A nanobody against a Paenibacillus BC1872 family protein

The starting design is a nanobody (VHH) that sits across a helical patch and a neighbouring pair of strands on a BC1872 family protein from Paenibacillus, using all three CDRs and part of its framework. All structures and binding outcomes here are computed, and none comes from an assay.

Target sequence: MTRDEVIAKWNSMSPRERDAWVAMDVMKYNIERKIGEFGPEFLVLKPHEAINWMTHSVQFSPTTDIAAAWEVIDKLSKTHFTETAMTQLDDGSWGWMARFILAEGEPCWMKGYRMTAATAQEAICLAALIATQGEGIEHEQ

Starting nanobody: QVQLVESGGGLVQAGGSLRLSCAASGFTVGLVSVYWYRQAPGKEREWVAAIFNLDGKKEYADSVKGRFTISRDNAKNTVYLQMNSLKPEDTAVYYCYVDSRKTYWGQGTQVTVSA

Here is the predicted structure of the unmutated complex.
Amino acid sequence: MTRDEVIAKWNSMSPRERDAWVAMDVMKYNIERKIGEFGPEFLVLKPHEAINWMTHSVQFSPTTDIAAAWEVIDKLSKTHFTETAMTQLDDGSWGWMARFILAEGEPCWMKGYRMTAATAQEAICLAALIATQGEGIEHEQ
Amino acid sequence: QVQLVESGGGLVQAGGSLRLSCAASGFTVGLVSVYWYRQAPGKEREWVAAIFNLDGKKEYADSVKGRFTISRDNAKNTVYLQMNSLKPEDTAVYYCYVDSRKTYWGQGTQVTVSA
Repeated sequence: MTRDEVIAKWNSMSPRERDAWVAMDVMKYNIERKIGEFGPEFLVLKPHEAINWMTHSVQFSPTTDIAAAWEVIDKLSKTHFTETAMTQLDDGSWGWMARFILAEGEPCWMKGYRMTAATAQEAICLAALIATQGEGIEHEQ
Repeated sequence: QVQLVESGGGLVQAGGSLRLSCAASGFTVGLVSVYWYRQAPGKEREWVAAIFNLDGKKEYADSVKGRFTISRDNAKNTVYLQMNSLKPEDTAVYYCYVDSRKTYWGQGTQVTVSA
């Protein structure tokens, strides 16, 4: 997916869909779908820490829960430099930026995509999706 | 302005087929999850089928698996429900539903399956 395609998809998603997308594509967790009265609920399945062949259902809400967003940072920090800070948004209000920049390998002309949102959790999640979806983007600016 | 318009309903004999359409305006169907629900007279609205924007996966209620197929045509901004091997118990008003940043319902289309 291109950067603009990721942004368009993100902007069309509900918060629960955004959380599921991060769980699936960034964290590589499995998802179970339960169809509720007015749409799906997504159950995130994580490997059981004590019983390494089992999984268990957990609440994983990285777009609203900073501890869950930190798990995203922790996973990507193995291969990426991470930046997050407050910034002024296009409408003049204060929000947050995040960026993941590939931190190893040969010198890279990739700059990483600076993503902004109203909250740090949202900026982190969107930047992480860009970083994991963007393999094949040739003219990132 | 977001709008969902269902069409393609009608009267059909048991064992017959219909294709329902949900034409969307004001958003792109390829970027949202789209659901089909149905409601028979005197019953609660029930889920029938879904296509998820998350991964494009399709899911069906057990009562319609193997008979109904959800699909979308991004060029026409339309979602379809192909209903084969129709039974009298499939008689209902069928609604398309979008769960996105906001929720939207269509007005519904009547499907009547005669014995």

Numbering is sequential along each chain and follows no antibody scheme. Residues belong to the binder unless marked as the target's.

CDR2 reaches both parts of the site. Leu54 rests against target Ala20, Trp21, Met24 and Phe42, with a backbone hydrogen bond to target Lys9. Phe52 lies on target Arg33, Ile35 and Pro40, and Asp55 forms a salt bridge with that arginine. Tyr37, Tyr97 and Trp105 meet the target's loop around Glu37 and Phe38, while Trp47 leans on target Ile35. Along the helices, Leu31 touches target Ala8 and Lys9, Ser33 hydrogen-bonds to target Glu17, and Asp99 pairs with target Arg16. Each mutant is made from the best design so far and compared with it.

The first mutant, p.Tyr35Thr in CDR1, is a better predicted binder than the start. The tyrosine lay against target Gly39 and Pro40, whereas threonine only grazes target Ile35 and Pro40. Meanwhile Ala50 now meets target Ile35 and Tyr97 meets target Gly39, although Lys57 comes away from target Arg33. Removing the ring may let the target's loop settle closer to the surrounding residues. Thr35 is carried forward.

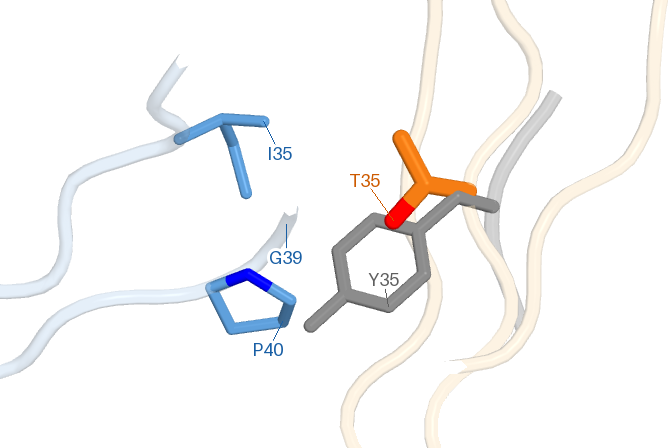
The p.Tyr35Thr site, with the old side chain in gray, the new one in orange, and target Ile35, Gly39 and Pro40 in blue. In every panel, a dashed line is a polar contact in that particular model; a bond that most other predictions lack is treated as absent in the text.

Adding p.Thr28Pro and p.Asn53Leu has a positive predicted effect. Position 28 has no lasting contact with the target as either residue. Asn53 touched target Met13, and leucine lies against both that methionine and target Lys9, whose long aliphatic stretch suits a nonpolar neighbour. Leu31 gains a backbone hydrogen bond to target Ser12, Lys57 returns to target Arg33, and Asp99 meets target Pro40. The leucine offers the more visible explanation, but proline could stiffen CDR1, and their shares cannot be separated. Both are kept.

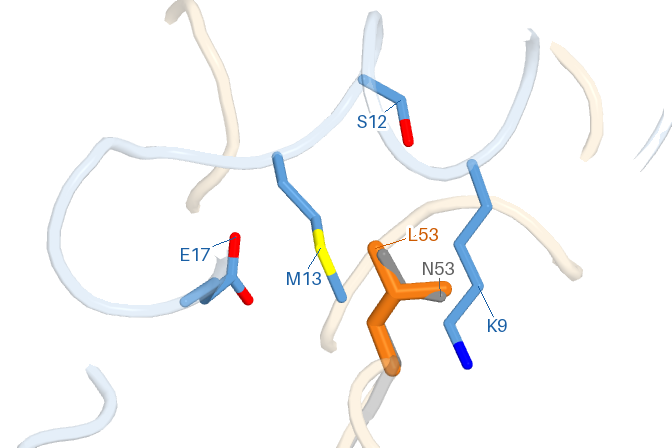
The p.Asn53Leu mutation beside target Lys9, Ser12, Met13 and Glu17.

With p.Ala50Phe and p.Lys57Tyr, the nanobody scores far below the best design so far. Ala50 sat against target Ile35, and Lys57 lay along target Arg33 despite their like charges. The mutant cannot be placed reliably, so its contacts are unknown. A phenyl ring may be too large for the alanine's space, though either mutation could be responsible.

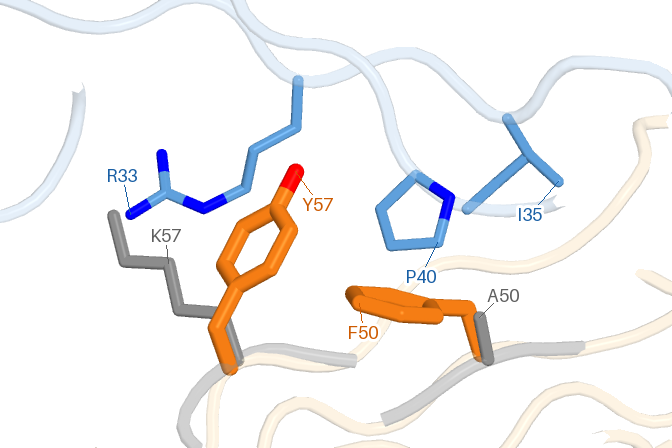
The p.Ala50Phe and p.Lys57Tyr mutant laid onto the earlier pose, with target Arg33, Ile35 and Pro40.

The combination of p.Leu31Phe and p.Leu53Val makes a much poorer predicted binder. Phe31 spreads over target Ala8, Lys9 and Ser12, while the shorter Val53 touches target Glu17 in place of Lys9 and Met13. Phe52 and Leu54 both lose target Phe42, and Leu54 gives up its backbone bond to target Lys9 while picking up target Met13. This suggests that CDR2 has shifted out of its seat.

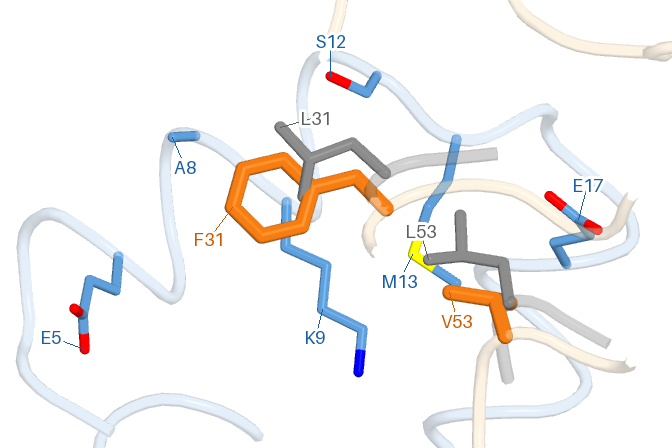
The p.Leu31Phe and p.Leu53Val mutations with target Glu5, Ala8, Lys9, Ser12, Met13 and Glu17.

For p.Leu54Met with p.Arg101Met, the predicted effect is negative. Met54 reproduces the leucine's contacts. Arg101 had a main-chain hydrogen bond to the backbone of target Ser12, whereas Met101 only skims target Asn11, Ser12, Met13 and Arg18. Ala50 also parts from target Ile35, and Asp99 from target Pro40. A looser CDR3 is a plausible cause, but a cost from Met54 cannot be excluded.

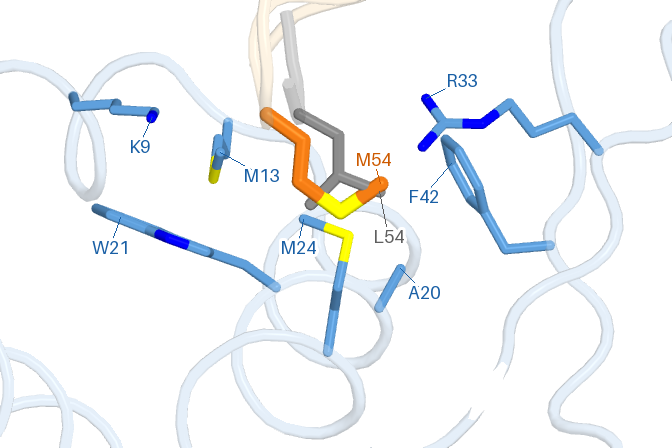
The p.Leu54Met mutation among target Lys9, Met13, Ala20, Trp21, Met24, Arg33 and Phe42.

On its own, p.Leu31Thr scores far below the best design so far. The backbone hydrogen bond to target Ser12 survives and nothing changes elsewhere, so the contacts do not explain the drop. Threonine is shorter, more polar and branched at the beta carbon, which might affect how CDR1 is shaped or buried.

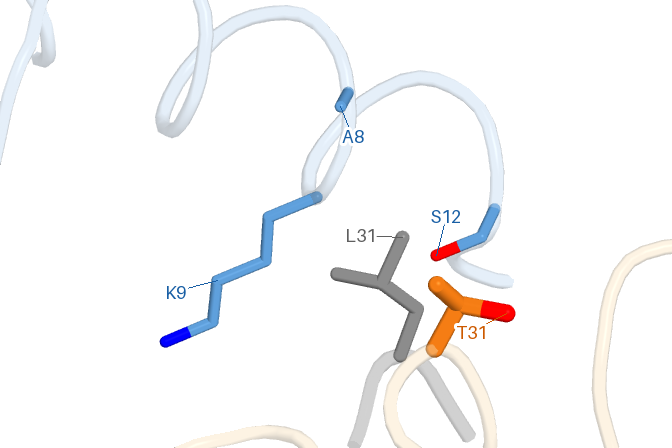
The p.Leu31Thr mutation next to target Ala8, Lys9 and Ser12.

Pairing p.Leu54Met with p.Lys57Tyr has a strongly negative predicted effect. Met54 keeps the leucine's partners and also reaches target Ile31. Tyr57 still lies on target Arg33, now without the like charge, and Asp99 loses target Pro40. These modest changes hardly account for so large a fall. Each mutation has already appeared in a lower-scoring pair, but neither has been isolated.

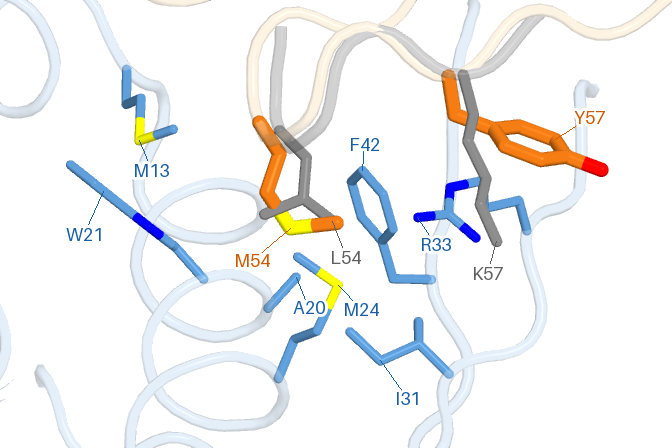
The p.Leu54Met and p.Lys57Tyr mutations with target Met13, Ala20, Trp21, Met24, Ile31, Arg33 and Phe42.

The p.Asp55Glu mutant is a far poorer predicted binder. Glutamate preserves the salt bridge to target Arg33 and adds contact with target Met24. Next door, however, the Leu54 backbone switches its hydrogen bond from target Lys9 to target Arg33, and that leucine now touches target Met13. Asp99 leaves target Pro40, and Arg101 loses its backbone bond to target Ser12. Keeping the ion pair with an extra methylene seems to displace the binder, so reach appears to matter as well as charge.

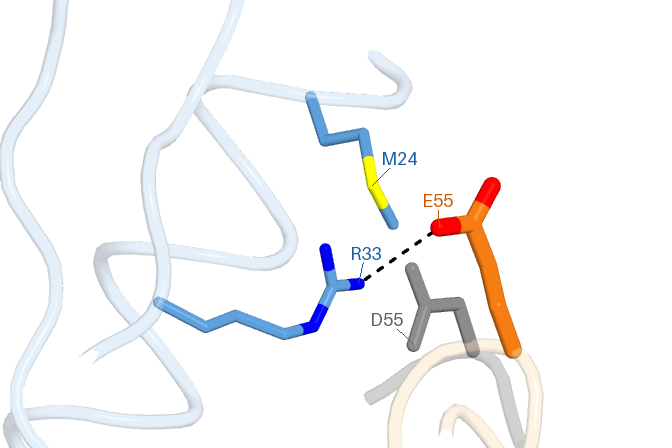
The p.Asp55Glu mutation with target Met24 and Arg33.

Together, p.Phe52Tyr and p.Leu54Arg score far below the best design so far. Phe52 covered target Arg33, Ile35, Pro40 and Phe42, and Leu54 occupied the nonpolar patch around target Trp21. No trustworthy pose emerges for the mutant. Burying a hydroxyl or a charged guanidinium among such largely hydrophobic groups would probably be costly, though the pair does not show which matters more.

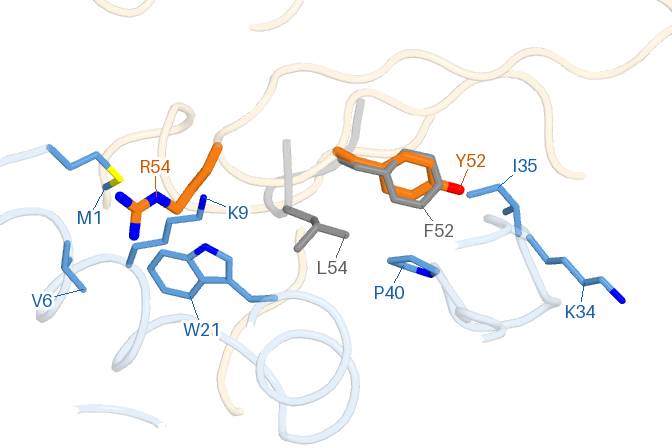
The p.Phe52Tyr and p.Leu54Arg mutant laid onto the earlier pose, with target Met1, Val6, Lys9, Trp21, Lys34, Ile35 and Pro40.

The predicted effect of p.Leu31Phe with p.Asp55Ser is strongly negative. Leu31 made a backbone bond to target Ser12 and Asp55 paired with target Arg33, but the new complex is too uncertain to read. Serine cannot supply a salt bridge, and a ring at position 31 may fit badly against the helix. Either could contribute.

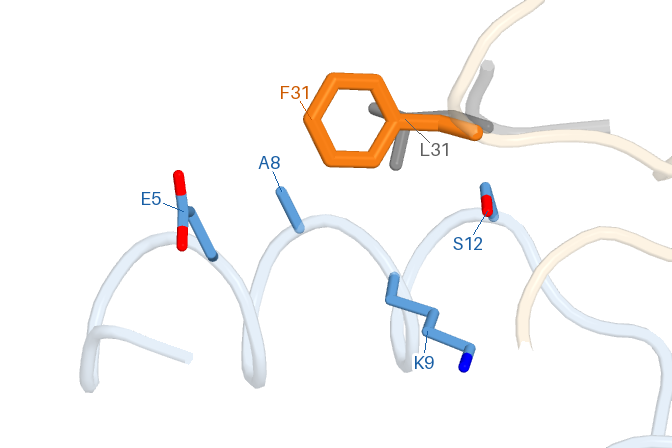
The p.Leu31Phe mutation laid onto the earlier pose, with target Glu5, Ala8, Lys9 and Ser12.

In CDR3, p.Tyr97Thr gives a poorer predicted binder. Tyrosine lay against target Phe38 and hydrogen-bonded to its backbone, while threonine makes no persistent contact, presumably because it cannot span the gap. Ser33 gains target Pro40, but Asp99 comes close to the like charge of target Glu17, and Arg101 loses its backbone bond to target Ser12.

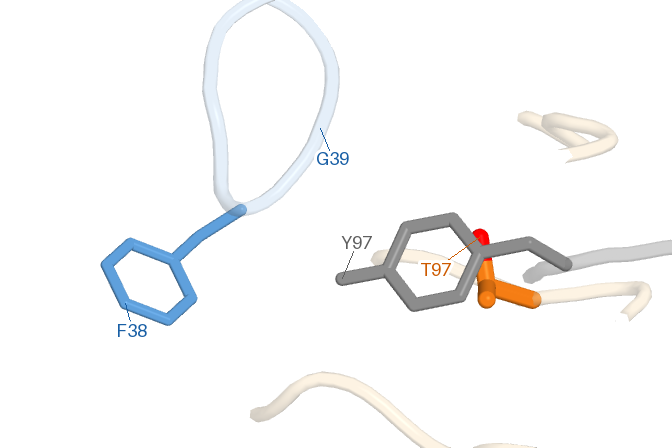
The p.Tyr97Thr mutation with target Phe38 and Gly39.

A mutant carrying p.Leu54Met and p.Asp55Lys scores far below the best design so far. It has no dependable placement to compare with the leucine's hydrophobic seat and the aspartate's salt bridge. Lysine would put a positive charge where target Arg33 had a negative partner, which makes repulsion a reasonable suspect, although Met54 may share the blame.

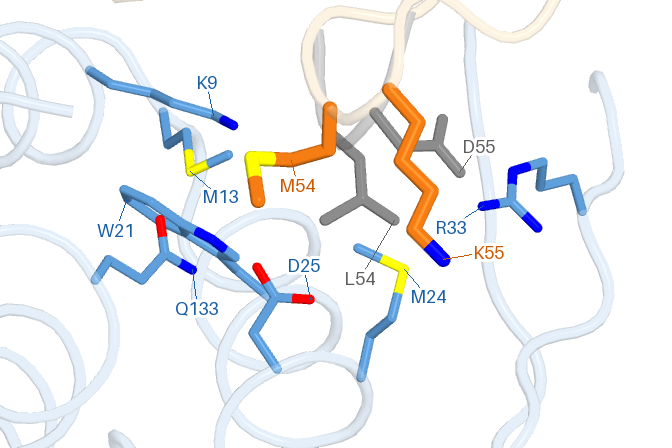
The p.Leu54Met and p.Asp55Lys mutant laid onto the earlier pose, with target Lys9, Met13, Trp21, Met24, Asp25, Arg33 and Gln133.

The p.Asp99Ser mutant scores above the best design so far. Asp99, paired with target Arg16 at the start, was by now simply resting on target Pro40. Serine lightly brushes target Glu17, Gly39 and Pro40, while Ser33 gains contact with that proline and Lys57 no longer leans on target Arg33. The benefit may come from removing a carboxylate that lacked a steady partner and lay near target Glu17. Ser99 joins Pro28, Thr35 and Leu53.

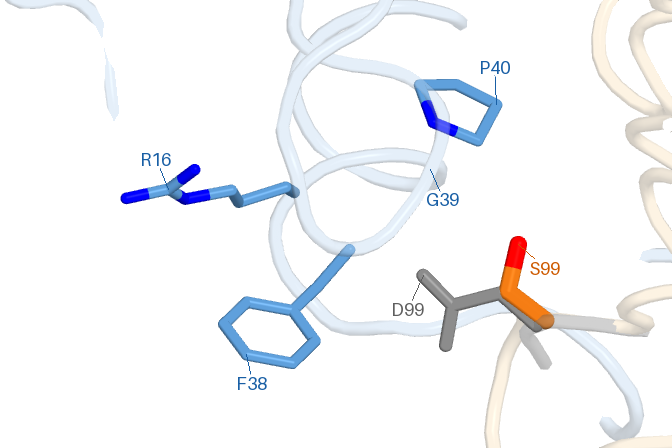
The p.Asp99Ser mutation with target Arg16, Phe38, Gly39 and Pro40.

On this background, p.Leu31Ile has a negative predicted effect. Isoleucine keeps the backbone bond to target Ser12 and also presses against that residue, so no lost contact explains the result. Like threonine, it branches at the beta carbon, which may suit this part of CDR1 less well than leucine's shape does.

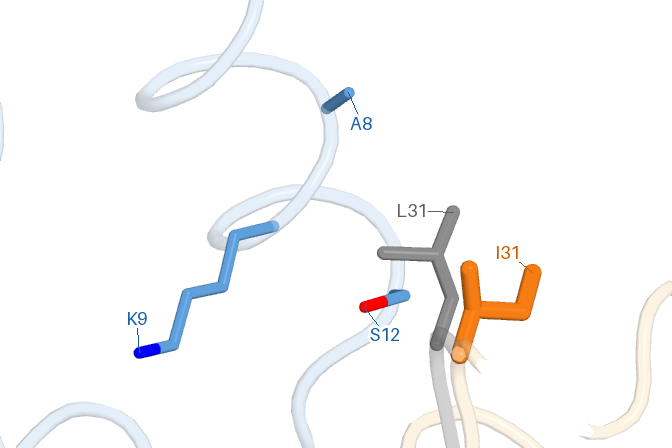
The p.Leu31Ile mutation beside target Ala8, Lys9 and Ser12.

With p.Leu53Tyr, the design is a much poorer predicted binder. Tyrosine retains target Lys9 and Met13 and extends to target Ser12, but Leu31 and Arg101 both lose their backbone hydrogen bonds to that serine. The ring appears to intrude where CDR1 and CDR3 meet the target, adding surface at the expense of well-placed polar bonds.

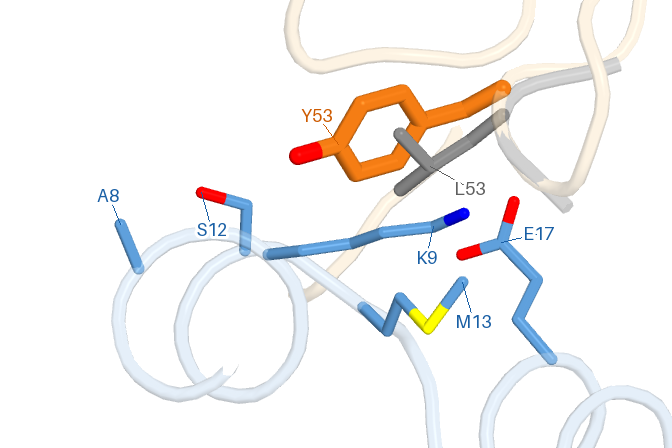
The p.Leu53Tyr mutation with target Ala8, Lys9, Ser12, Met13 and Glu17.

The double mutant p.Phe52Ile and p.Ser100Asn scores below the best design so far. Ile52 touches the same target residues as the phenylalanine. Ser100 hydrogen-bonded to target Glu17, whereas Asn100 only grazes target Ser12 and Ser14. Ser33 also loses its bond to the glutamate, and Arg101 loses its backbone bond and packing with target Ser12. The visible damage is mostly to this polar network, though the smaller side chain at 52 could contribute too.

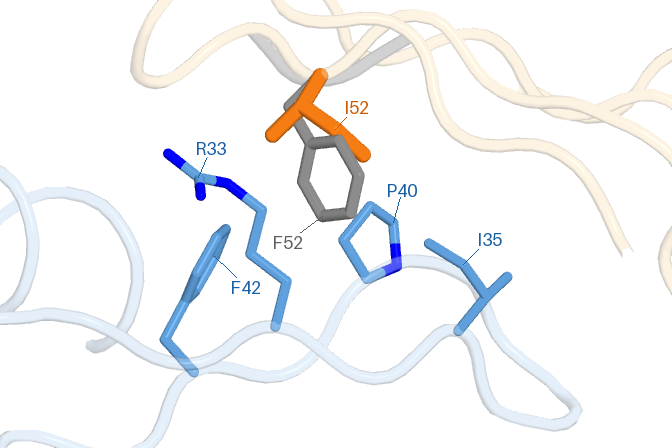
The p.Phe52Ile mutation with target Arg33, Ile35, Pro40 and Phe42.

For p.Ser100Phe, the predicted effect is strongly negative. The hydroxyl suited to target Glu17 gives way to a ring lying on target Ser12, and Arg101 again loses its backbone bond and packing there. Taken with the asparagine mutant, this suggests that position 100 must stay small for its neighbour to reach the target.

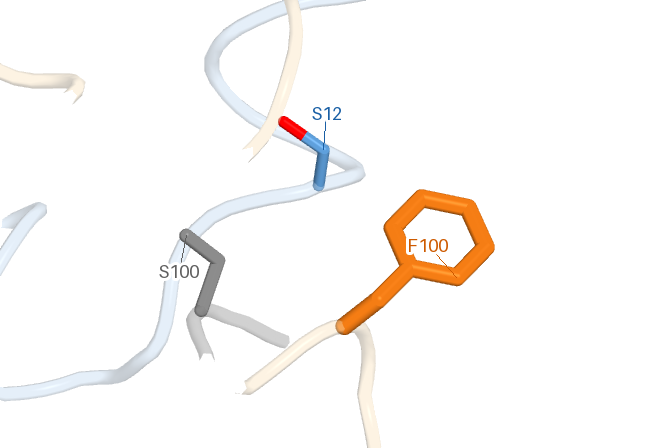
The p.Ser100Phe mutation beside target Ser12, with the old binder laid onto the new pose.

The p.Tyr97His mutant is a poorer predicted binder. Histidine makes only glancing contact with target Phe38 and Gly39, where tyrosine lay against both and bonded to the phenylalanine's backbone. Lys57 regains target Arg33, but Ser100 loses its bond to target Glu17 and Arg101 its packing against target Ser12. As with threonine, a polar group seems insufficient without tyrosine's reach.

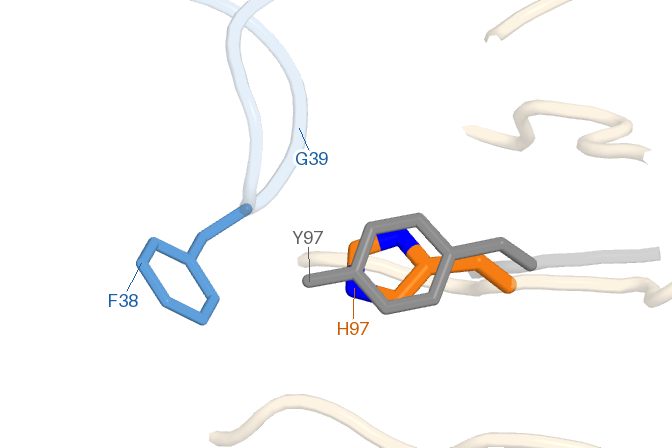
The p.Tyr97His mutation with target Phe38 and Gly39.

The best design overall carries p.Thr28Pro, p.Tyr35Thr, p.Asn53Leu and p.Asp99Ser. It is a far better predicted binder than the start, and its interface is modelled with confidence.

Final nanobody: QVQLVESGGGLVQAGGSLRLSCAASGFPVGLVSVTWYRQAPGKEREWVAAIFLLDGKKEYADSVKGRFTISRDNAKNTVYLQMNSLKPEDTAVYYCYVSSRKTYWGQGTQVTVSA

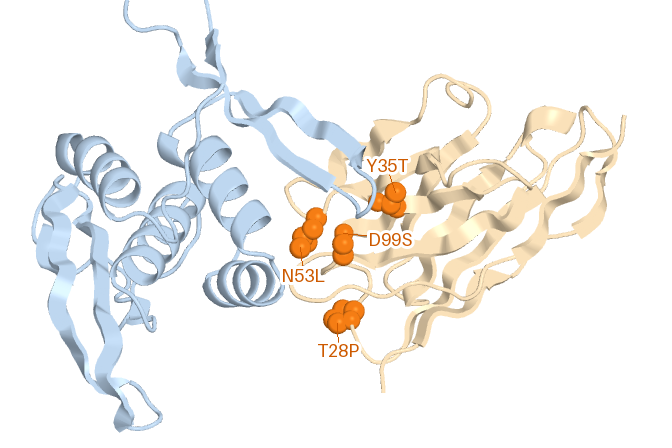
The whole final complex, with the target in pale blue, the binder in pale orange, and side chains that differ from the start as orange spheres.

Against this target, the predictions favor a hydrophobic CDR2 with a short acidic side chain at its edge. Phe52 covers the target's strands, Leu53 lies on target Lys9 and Met13, Leu54 fills the patch around target Trp21, and Asp55 pairs with target Arg33. Tyrosine at 53 and glutamate at 55 are each strongly disfavored. The case for keeping Ala50, Phe52, Leu54 and Lys57 rests on paired mutations and is less certain, as is any benefit of Pro28.

At the target's loop from Glu37 to Pro40, the predictions favor the long, hydrogen-bonding ring of Tyr97, accompanied by Tyr37 bonding to the target backbone, with small, neutral polar residues at 35 and 99. On the helical side they favor leucine at 31, serines at 33 and 100 facing target Glu17, and room for the backbones of 31 and 101 to bond to target Ser12. The changes to avoid are beta-branching at 31, a shorter side chain at 97, and bulk at 53 or 100 that crowds those backbone bonds.